# Minibinder mutations against a TerB family tellurite resistance protein

The target is a TerB family tellurite resistance protein from Gammaproteobacteria, possibly a single domain of it.

Target sequence: MLDRIRAFFVAAEADPSDDPAALHLAAAALLIEVAKADHCLDQIEIERLRDALARDWGLSGHDLADLVAAARNVSDSSVSLHEHIDLINRRFSQQRKTDLVRSLWEVACADQQIHHYEEALIRRLADLLYVSHTDFIRTKHQVLDAPRNP

Starting binder sequence: DEEDEELEREVRRQVKRGLVRLRRAERRFGPDSPEARAAADATVDIRMEELDAHAIYMARRAARRRHHHQ

Structure prediction before any mutation:
């Protein structure tokens, strides 16, 4: 995946919008920002991020591991958080954006609770993604009311 | 660059101070209080400025290198 990402930037210099790997990285970058809201990613947050990416993108194995590694190093990237959001806004359907916000809640949720800072961050990201307040609230309840199954 | 690294450290310190203020507001006024919500929103504002400033710097640096090769 990292080699495909590098080749994409070399070959498509100004427009990553046609490469699924760039779109996956953009979504993963948002998930990472919420997961590390106060400090460092812990193992539980990493597993939830992996589960969300696998479910939403059908990724597994080395591709998933490479994406997680690339997203964790997002601060060394020349692509800004706003550029990730712009790509998502151009390429995701409204339903896909709503699903992403639900995944942000999933990553933030610990012990059936979401702290005010994480909620405020997710609210700001949902606003930038043009996800309605109704969907922001609905996805929060979908996560908080879901049973924790094995 | 040392100046950019010091700026990032200063902004990171400001975010940590915001989180301390948030925890303080939660203790004083309750976790669901308007004061705690306002503190959380203010800290997010600082965090978003940090991410924007770093990303703009990285984009300028990358663009400057591309122009040198042309």

All structures and binding effects below are computed estimates, and none has been tested experimentally.

## The binder near target Glu33 and Arg124

The first candidate changed Leu19 to Ile in the binder's first helix and Met48 to Tyr in its second. Leu19 had rested against the target's Asp38 and Tyr117, and Met48 against its Arg124. This variant was predicted to engage the target less strongly than the starting binder, which remained the working design. No reliable bound structure emerged. Either the branched isoleucine or the rigid tyrosine ring may have fitted poorly.

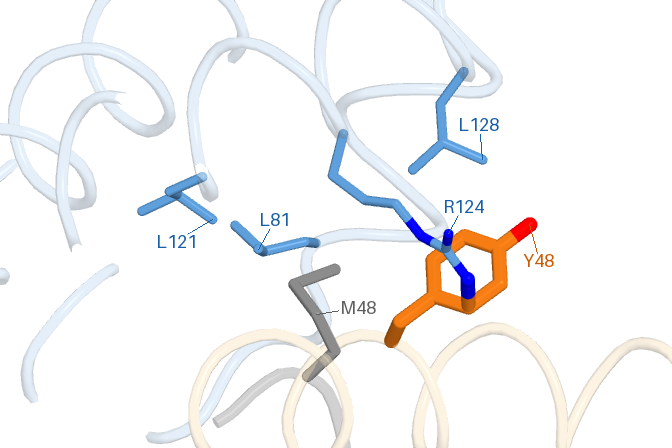
Met48 to Tyr near target Leu121 and Arg124, with the old side chain gray, the new one orange and target residues blue. These views use one predicted model apiece and draw its polar contacts as dashes; the text follows the consensus of the predictions, so the two can differ.

The next candidate paired Arg47 to Leu with Met48 to Ala. Arg47 had formed a salt bridge with the target's Glu33, while Met48 lay along its Arg124. In the predictions this binder underperformed the working design, and its placement was uncertain. Leucine cannot pair charges and alanine has little reach, so either mutation could have been responsible.

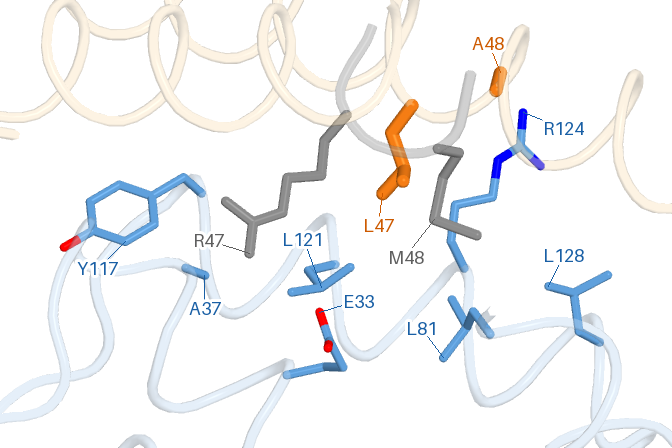
Arg47 to Leu and Met48 to Ala near target Glu33, Leu121 and Arg124.

Consider Leu51 to Ile, at a second-helix position that only grazed the target's Glu33 and Leu81. It left predicted binding essentially unchanged and was not kept. The binder shifted and Ile51 settled against the target's Leu81, suggesting that this spot could accommodate either shape of aliphatic side chain.

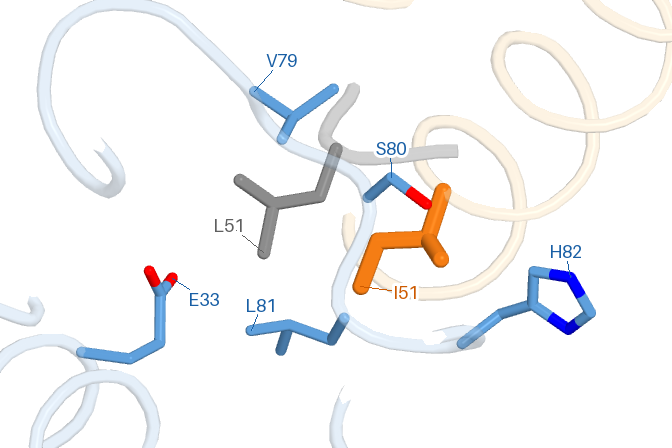
Leu51 to Ile near target Glu33, Leu81 and His82.

Arg47 to Ile came with Met58 to Ser, altering the partner of the target's Glu33 and a second-helix residue that brushed its Asp76, Ser77 and Ser78. Predicted binding dropped, and no dependable complex was obtained. Losing the salt bridge was again a plausible cause, though the shorter serine may have contributed.

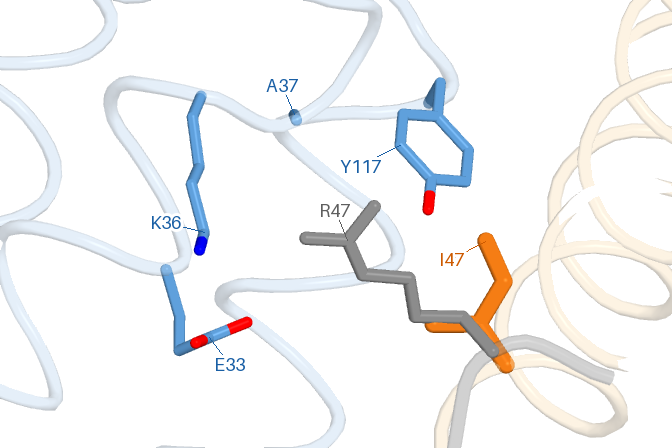
Arg47 to Ile, overlaid on the earlier pose, near target Glu33 and Lys36.

Another candidate combined Ala40 to Tyr, Arg47 to Gly and Ala59 to Leu, all in the second helix. Ala40 had sat against the target's His116, Arg47 had paired with its Glu33, and Ala59 had skimmed its Ser78. Afterward, the binder was expected to hold on more loosely than the working design, with no clear way of docking. Crowding by tyrosine, loss of the charge pair and glycine's tendency to loosen helices were all possible reasons.

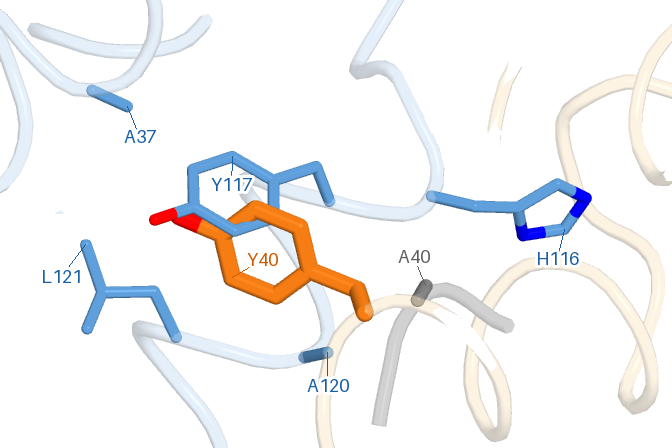
Ala40 to Tyr, overlaid on the earlier pose, near target His116, Tyr117 and Ala120.

## The second helix against target His116 to Arg124

Val44 to Thr altered a binder residue nestled among the target's Tyr117, Ala120, Leu121 and Arg124. With it in place, computed binding was weaker than for the working design, and the complex could not be modeled with confidence. Threonine is shaped like valine but replaces a methyl with a hydroxyl, so the likely cost was burying a polar group in a greasy patch.

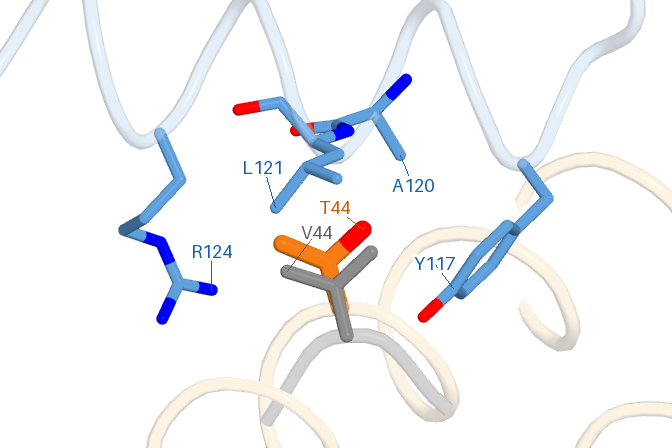
Val44 to Thr, overlaid on the earlier pose, among target Tyr117, Ala120, Leu121 and Arg124.

Ala40 to Asp replaced the small side chain lying against the target's His116. The variant was predicted to engage the target less strongly than the working design and had no trustworthy bound arrangement. Aspartate is larger, costly to strip of water and a poor helix former, any of which could matter at a close contact.

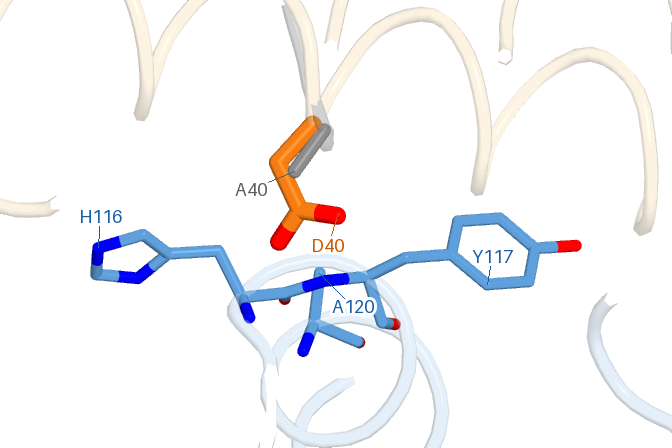
Ala40 to Asp, overlaid on the earlier pose, near target His116, Tyr117 and Ala120.

Val44 to Glu returned to the position between the target's Tyr117, Ala120, Leu121 and Arg124. This binder underperformed the working design in the calculations, which left its position unresolved. Although the target's Arg124 offered an opposite charge, the result agreed with the threonine candidate in suggesting a need for nonpolar packing.

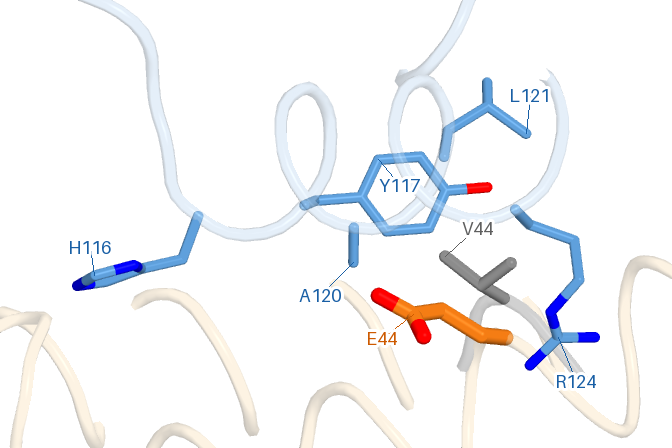
Val44 to Glu, overlaid on the earlier pose, among target Tyr117, Leu121 and Arg124.

Now take Thr43 to Ala with Met48 to Leu, where the old residues touched the target's Tyr117 and Arg124, respectively. The pair helped predicted binding, and this candidate became the working design. Both new residues kept those partners, although the binder's Leu19 lost touch with the target's Asp38. Alanine favors helices and leucine is less flexible than methionine, so either might have steadied the binding surface.

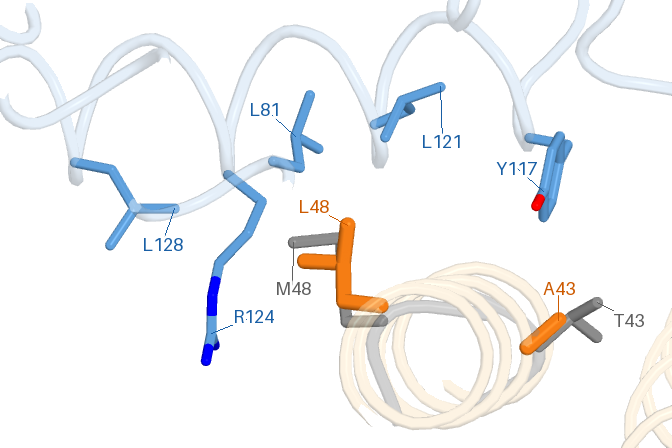
Thr43 to Ala and Met48 to Leu near target Tyr117, Leu121 and Arg124.

## Target Tyr117 and the arginine pair

Leu19 to Ser and Leu22 to Tyr replaced first-helix residues that both leaned on the target's Tyr117. Predicted binding fell sharply, and no credible complex emerged. Serine probably left the ring less covered, while the added tyrosine may have crowded it.

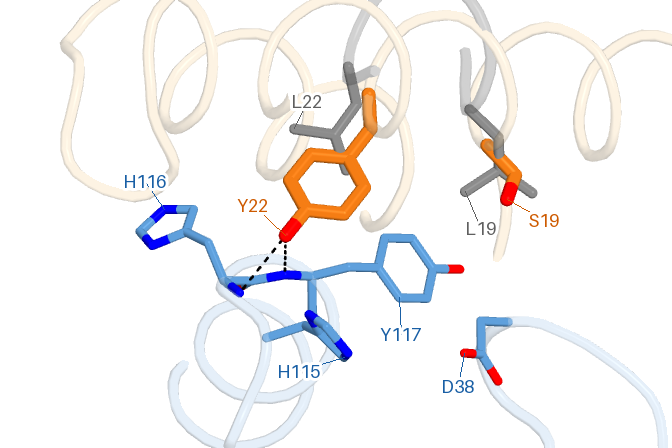
Leu19 to Ser and Leu22 to Tyr near target Asp38, His116 and Tyr117.

A second-helix candidate carried Asp41 to Ser, Asp45 to Asn and Leu51 to Phe. The aspartates had formed salt bridges with the target's Arg123 and Arg124, respectively, and Leu51 now rested on its Glu33. The binder was expected to hold on far more loosely than the working design. Ser41 hardly reached its arginine, Asn45 kept a hydrogen bond to its own, and Phe51 only brushed the target's Val79, Ser80 and His82. The binder also shifted, losing contacts from His54 to the target's Ser75 and from Met58 to its Asp76. Lost charge pairing and added bulk may both have contributed.

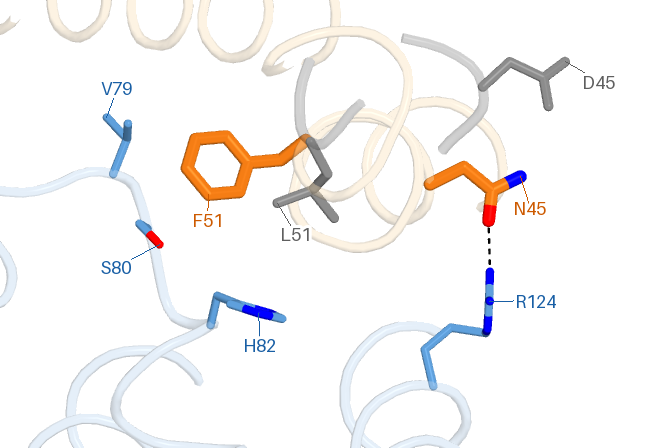
Leu51 to Phe and Asp45 to Asn near target Ser80, His82 and Arg124, with the old binder overlaid on the new pose.

Asp41 to Met changed only the partner of the target's Arg123. With it in place, modeled binding was weaker than for the working design. Methionine made just a glancing contact with the target's Ala120, apparently too little to replace the salt bridge.

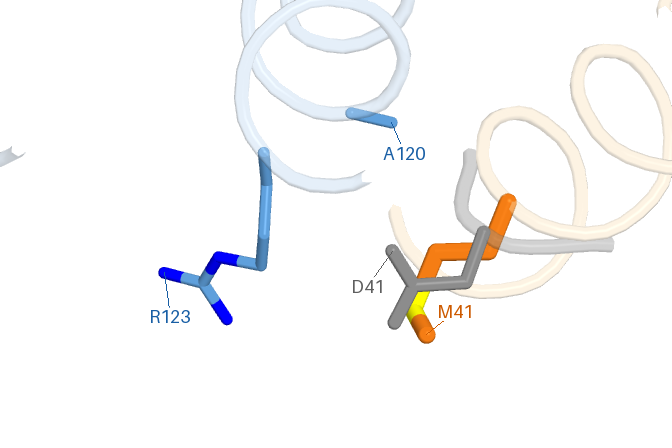
Asp41 to Met near target Ala120 and Arg123.

## The first helix and the sites near target Tyr117 and Asp76

Val15 to Phe enlarged a first-helix residue that had no consistent contact with the target. The variant was predicted to engage the target more strongly than the working design and took its place. Phe15 reached the target's Tyr117, probably extending the nonpolar cover around that ring. The binder's Leu19 regained the target's Asp38, and Glu26 came to rest on the target's His116, which lost its hydrogen bond to the binder's Asp32.

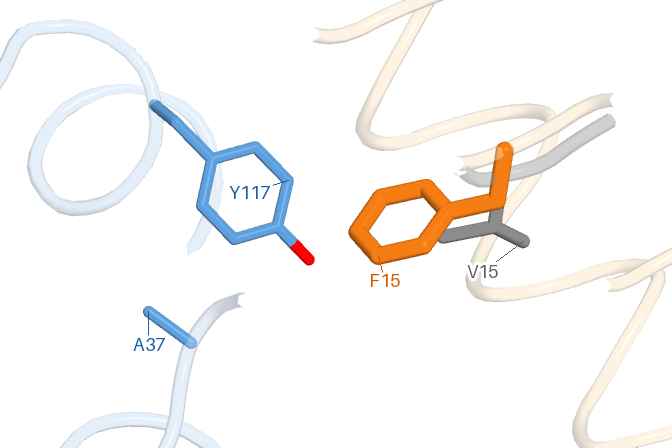
Val15 to Phe near target Ala37 and Tyr117, with the old binder overlaid on the new pose.

Leu19 to Lys was paired with Leu22 to Ala. Both leucines had touched the target's Tyr117, and Leu19 also met its Asp38. This binder fell far short of the working design in predicted binding. Lys19 hydrogen-bonded to the backbone of the target's Ala37, while Ala22 made no lasting contact. The new bond apparently could not offset the lost packing around the tyrosine.

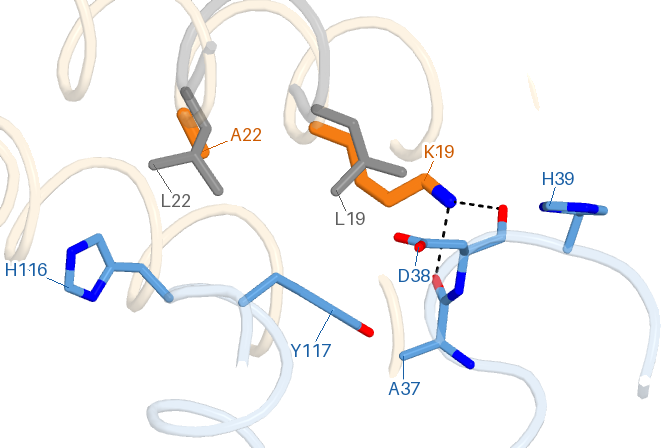
Leu19 to Lys and Leu22 to Ala near target Ala37, Asp38 and Tyr117.

Consider next Glu49 to Gln with Met58 to Trp in the second helix. Glu49 had no regular partner, while Met58 now lay across the target's Asp76, Ser77 and Ser78. The pair hurt predicted binding. Gln49 stayed clear of the target, and Trp58 kept Asp76 and Ser77 but lost Ser78. A rigid ring may have followed this surface less well, though removing a negative charge could also have mattered.

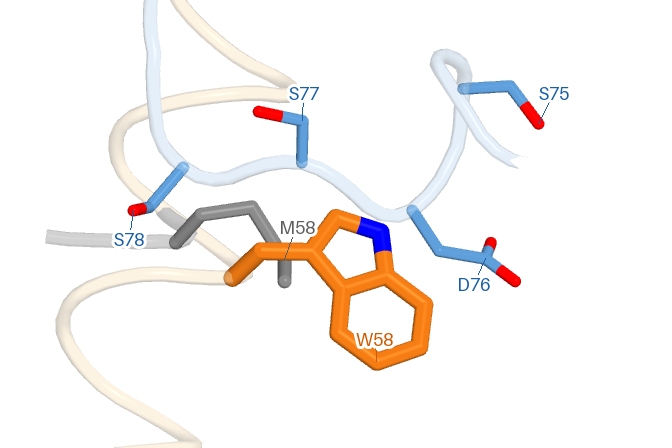
Met58 to Trp near target Asp76, Ser77 and Ser78.

Ala43 to Gln lengthened a second-helix side chain touching the target's Tyr117. Computed binding dropped. Gln43 still met the ring, but the binder's Leu19 lost both it and the target's Asp38, suggesting that glutamine disrupted its neighbor's packing.

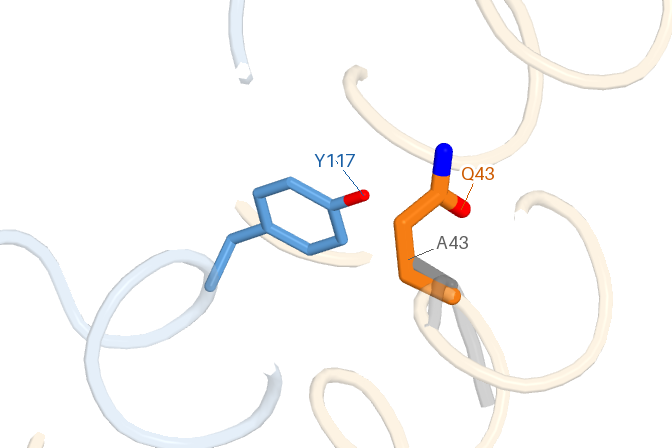
Ala43 to Gln beside target Tyr117.

Val11 to Leu, Leu22 to Ile and Ala43 to Thr came together. Val11, in the first helix, had no stable target contact, whereas the other two rested on the target's Tyr117. The binder was expected to hold on more tightly than the working design, so all three were carried forward. Ile22 and the restored Thr43 kept the same partner, and Leu11 stayed out of contact. These contacts did not explain the gain, and no single mutation could be credited.

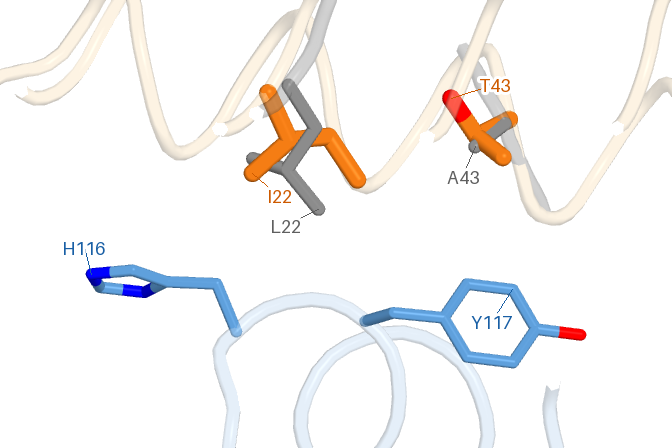
Leu22 to Ile and Ala43 to Thr near target His116 and Tyr117.

Phe15 to Tyr and Leu19 to Tyr were combined with Arg37 to Pro. The first two residues had packed against the target's Asp38 and Tyr117, while Arg37, in the second helix, sat near its like-charged Arg123. With these in place, predicted binding was weaker than for the working design. Yet contacts spread. Tyr15 hydrogen-bonded to the target's Ala37 backbone and touched its His39 and Tyr117, Tyr19 added the target's Ala37, and Pro37 met its His116. The binder's Arg23 and Ala36 also reached the target's His115 and His116, respectively. Buried hydroxyls or strain from proline may have outweighed these additions.

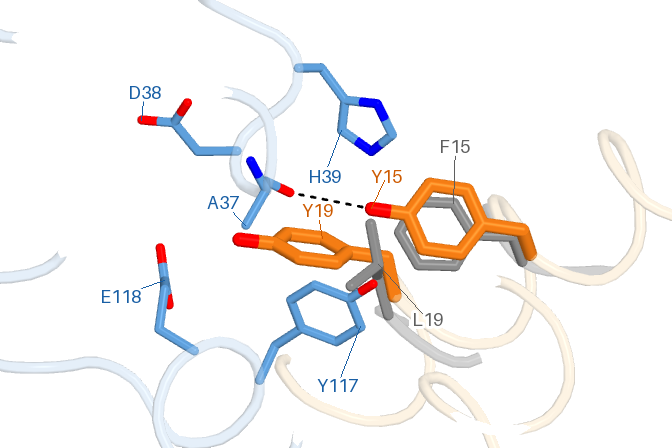
Phe15 to Tyr and Leu19 to Tyr near target Ala37, Asp38, His39 and Tyr117.

## The interface as a whole

The best design carried Val11 to Leu, Val15 to Phe, Leu22 to Ile and Met48 to Leu, with Thr43 back as it began. Its interface was modeled with confidence, and its predicted binding was far better than the starting binder's.

Final binder sequence: DEEDEELERELRRQFKRGLVRIRRAERRFGPDSPEARAAADATVDIRLEELDAHAIYMARRAARRRHHHQ

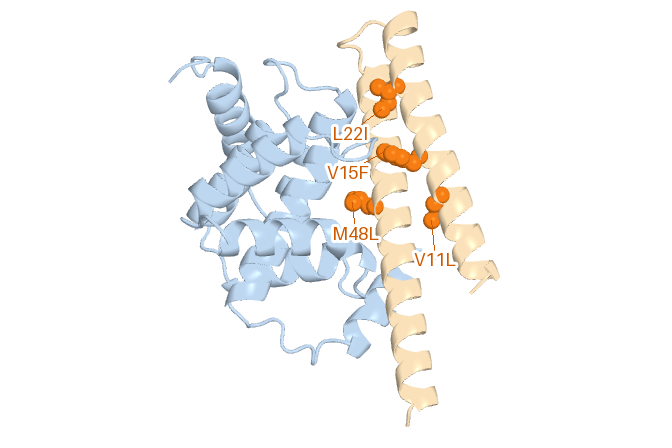
The final complex, with the target pale blue, the binder pale orange and side chains that differ from the start as orange spheres.

The predictions favored surrounding the target's Tyr117 with nonpolar binder side chains: phenylalanine at 15, leucine at 19, isoleucine or leucine at 22 and valine at 44. They also favored small residues nearby, with alanine at 40 and threonine or alanine at 43, and leucine at 48 against the target's Arg124.

Around this core, the favored designs kept Asp41, Asp45 and Arg47 paired with the target's Arg123, Arg124 and Glu33, although only Asp41 was mutated alone. Farther along the binder, leucine or isoleucine suited position 51, and Met58 was retained against the target's Asp76 to Ser78.

The predictions argued against polar residues at 44, aspartate at 40, glutamine at 43 and giving up the salt bridge at 41. Less certainly, because the mutations came in groups, they disfavored replacing Leu19 or Arg47 and putting aromatic rings at 22, 40, 48, 51 or 58.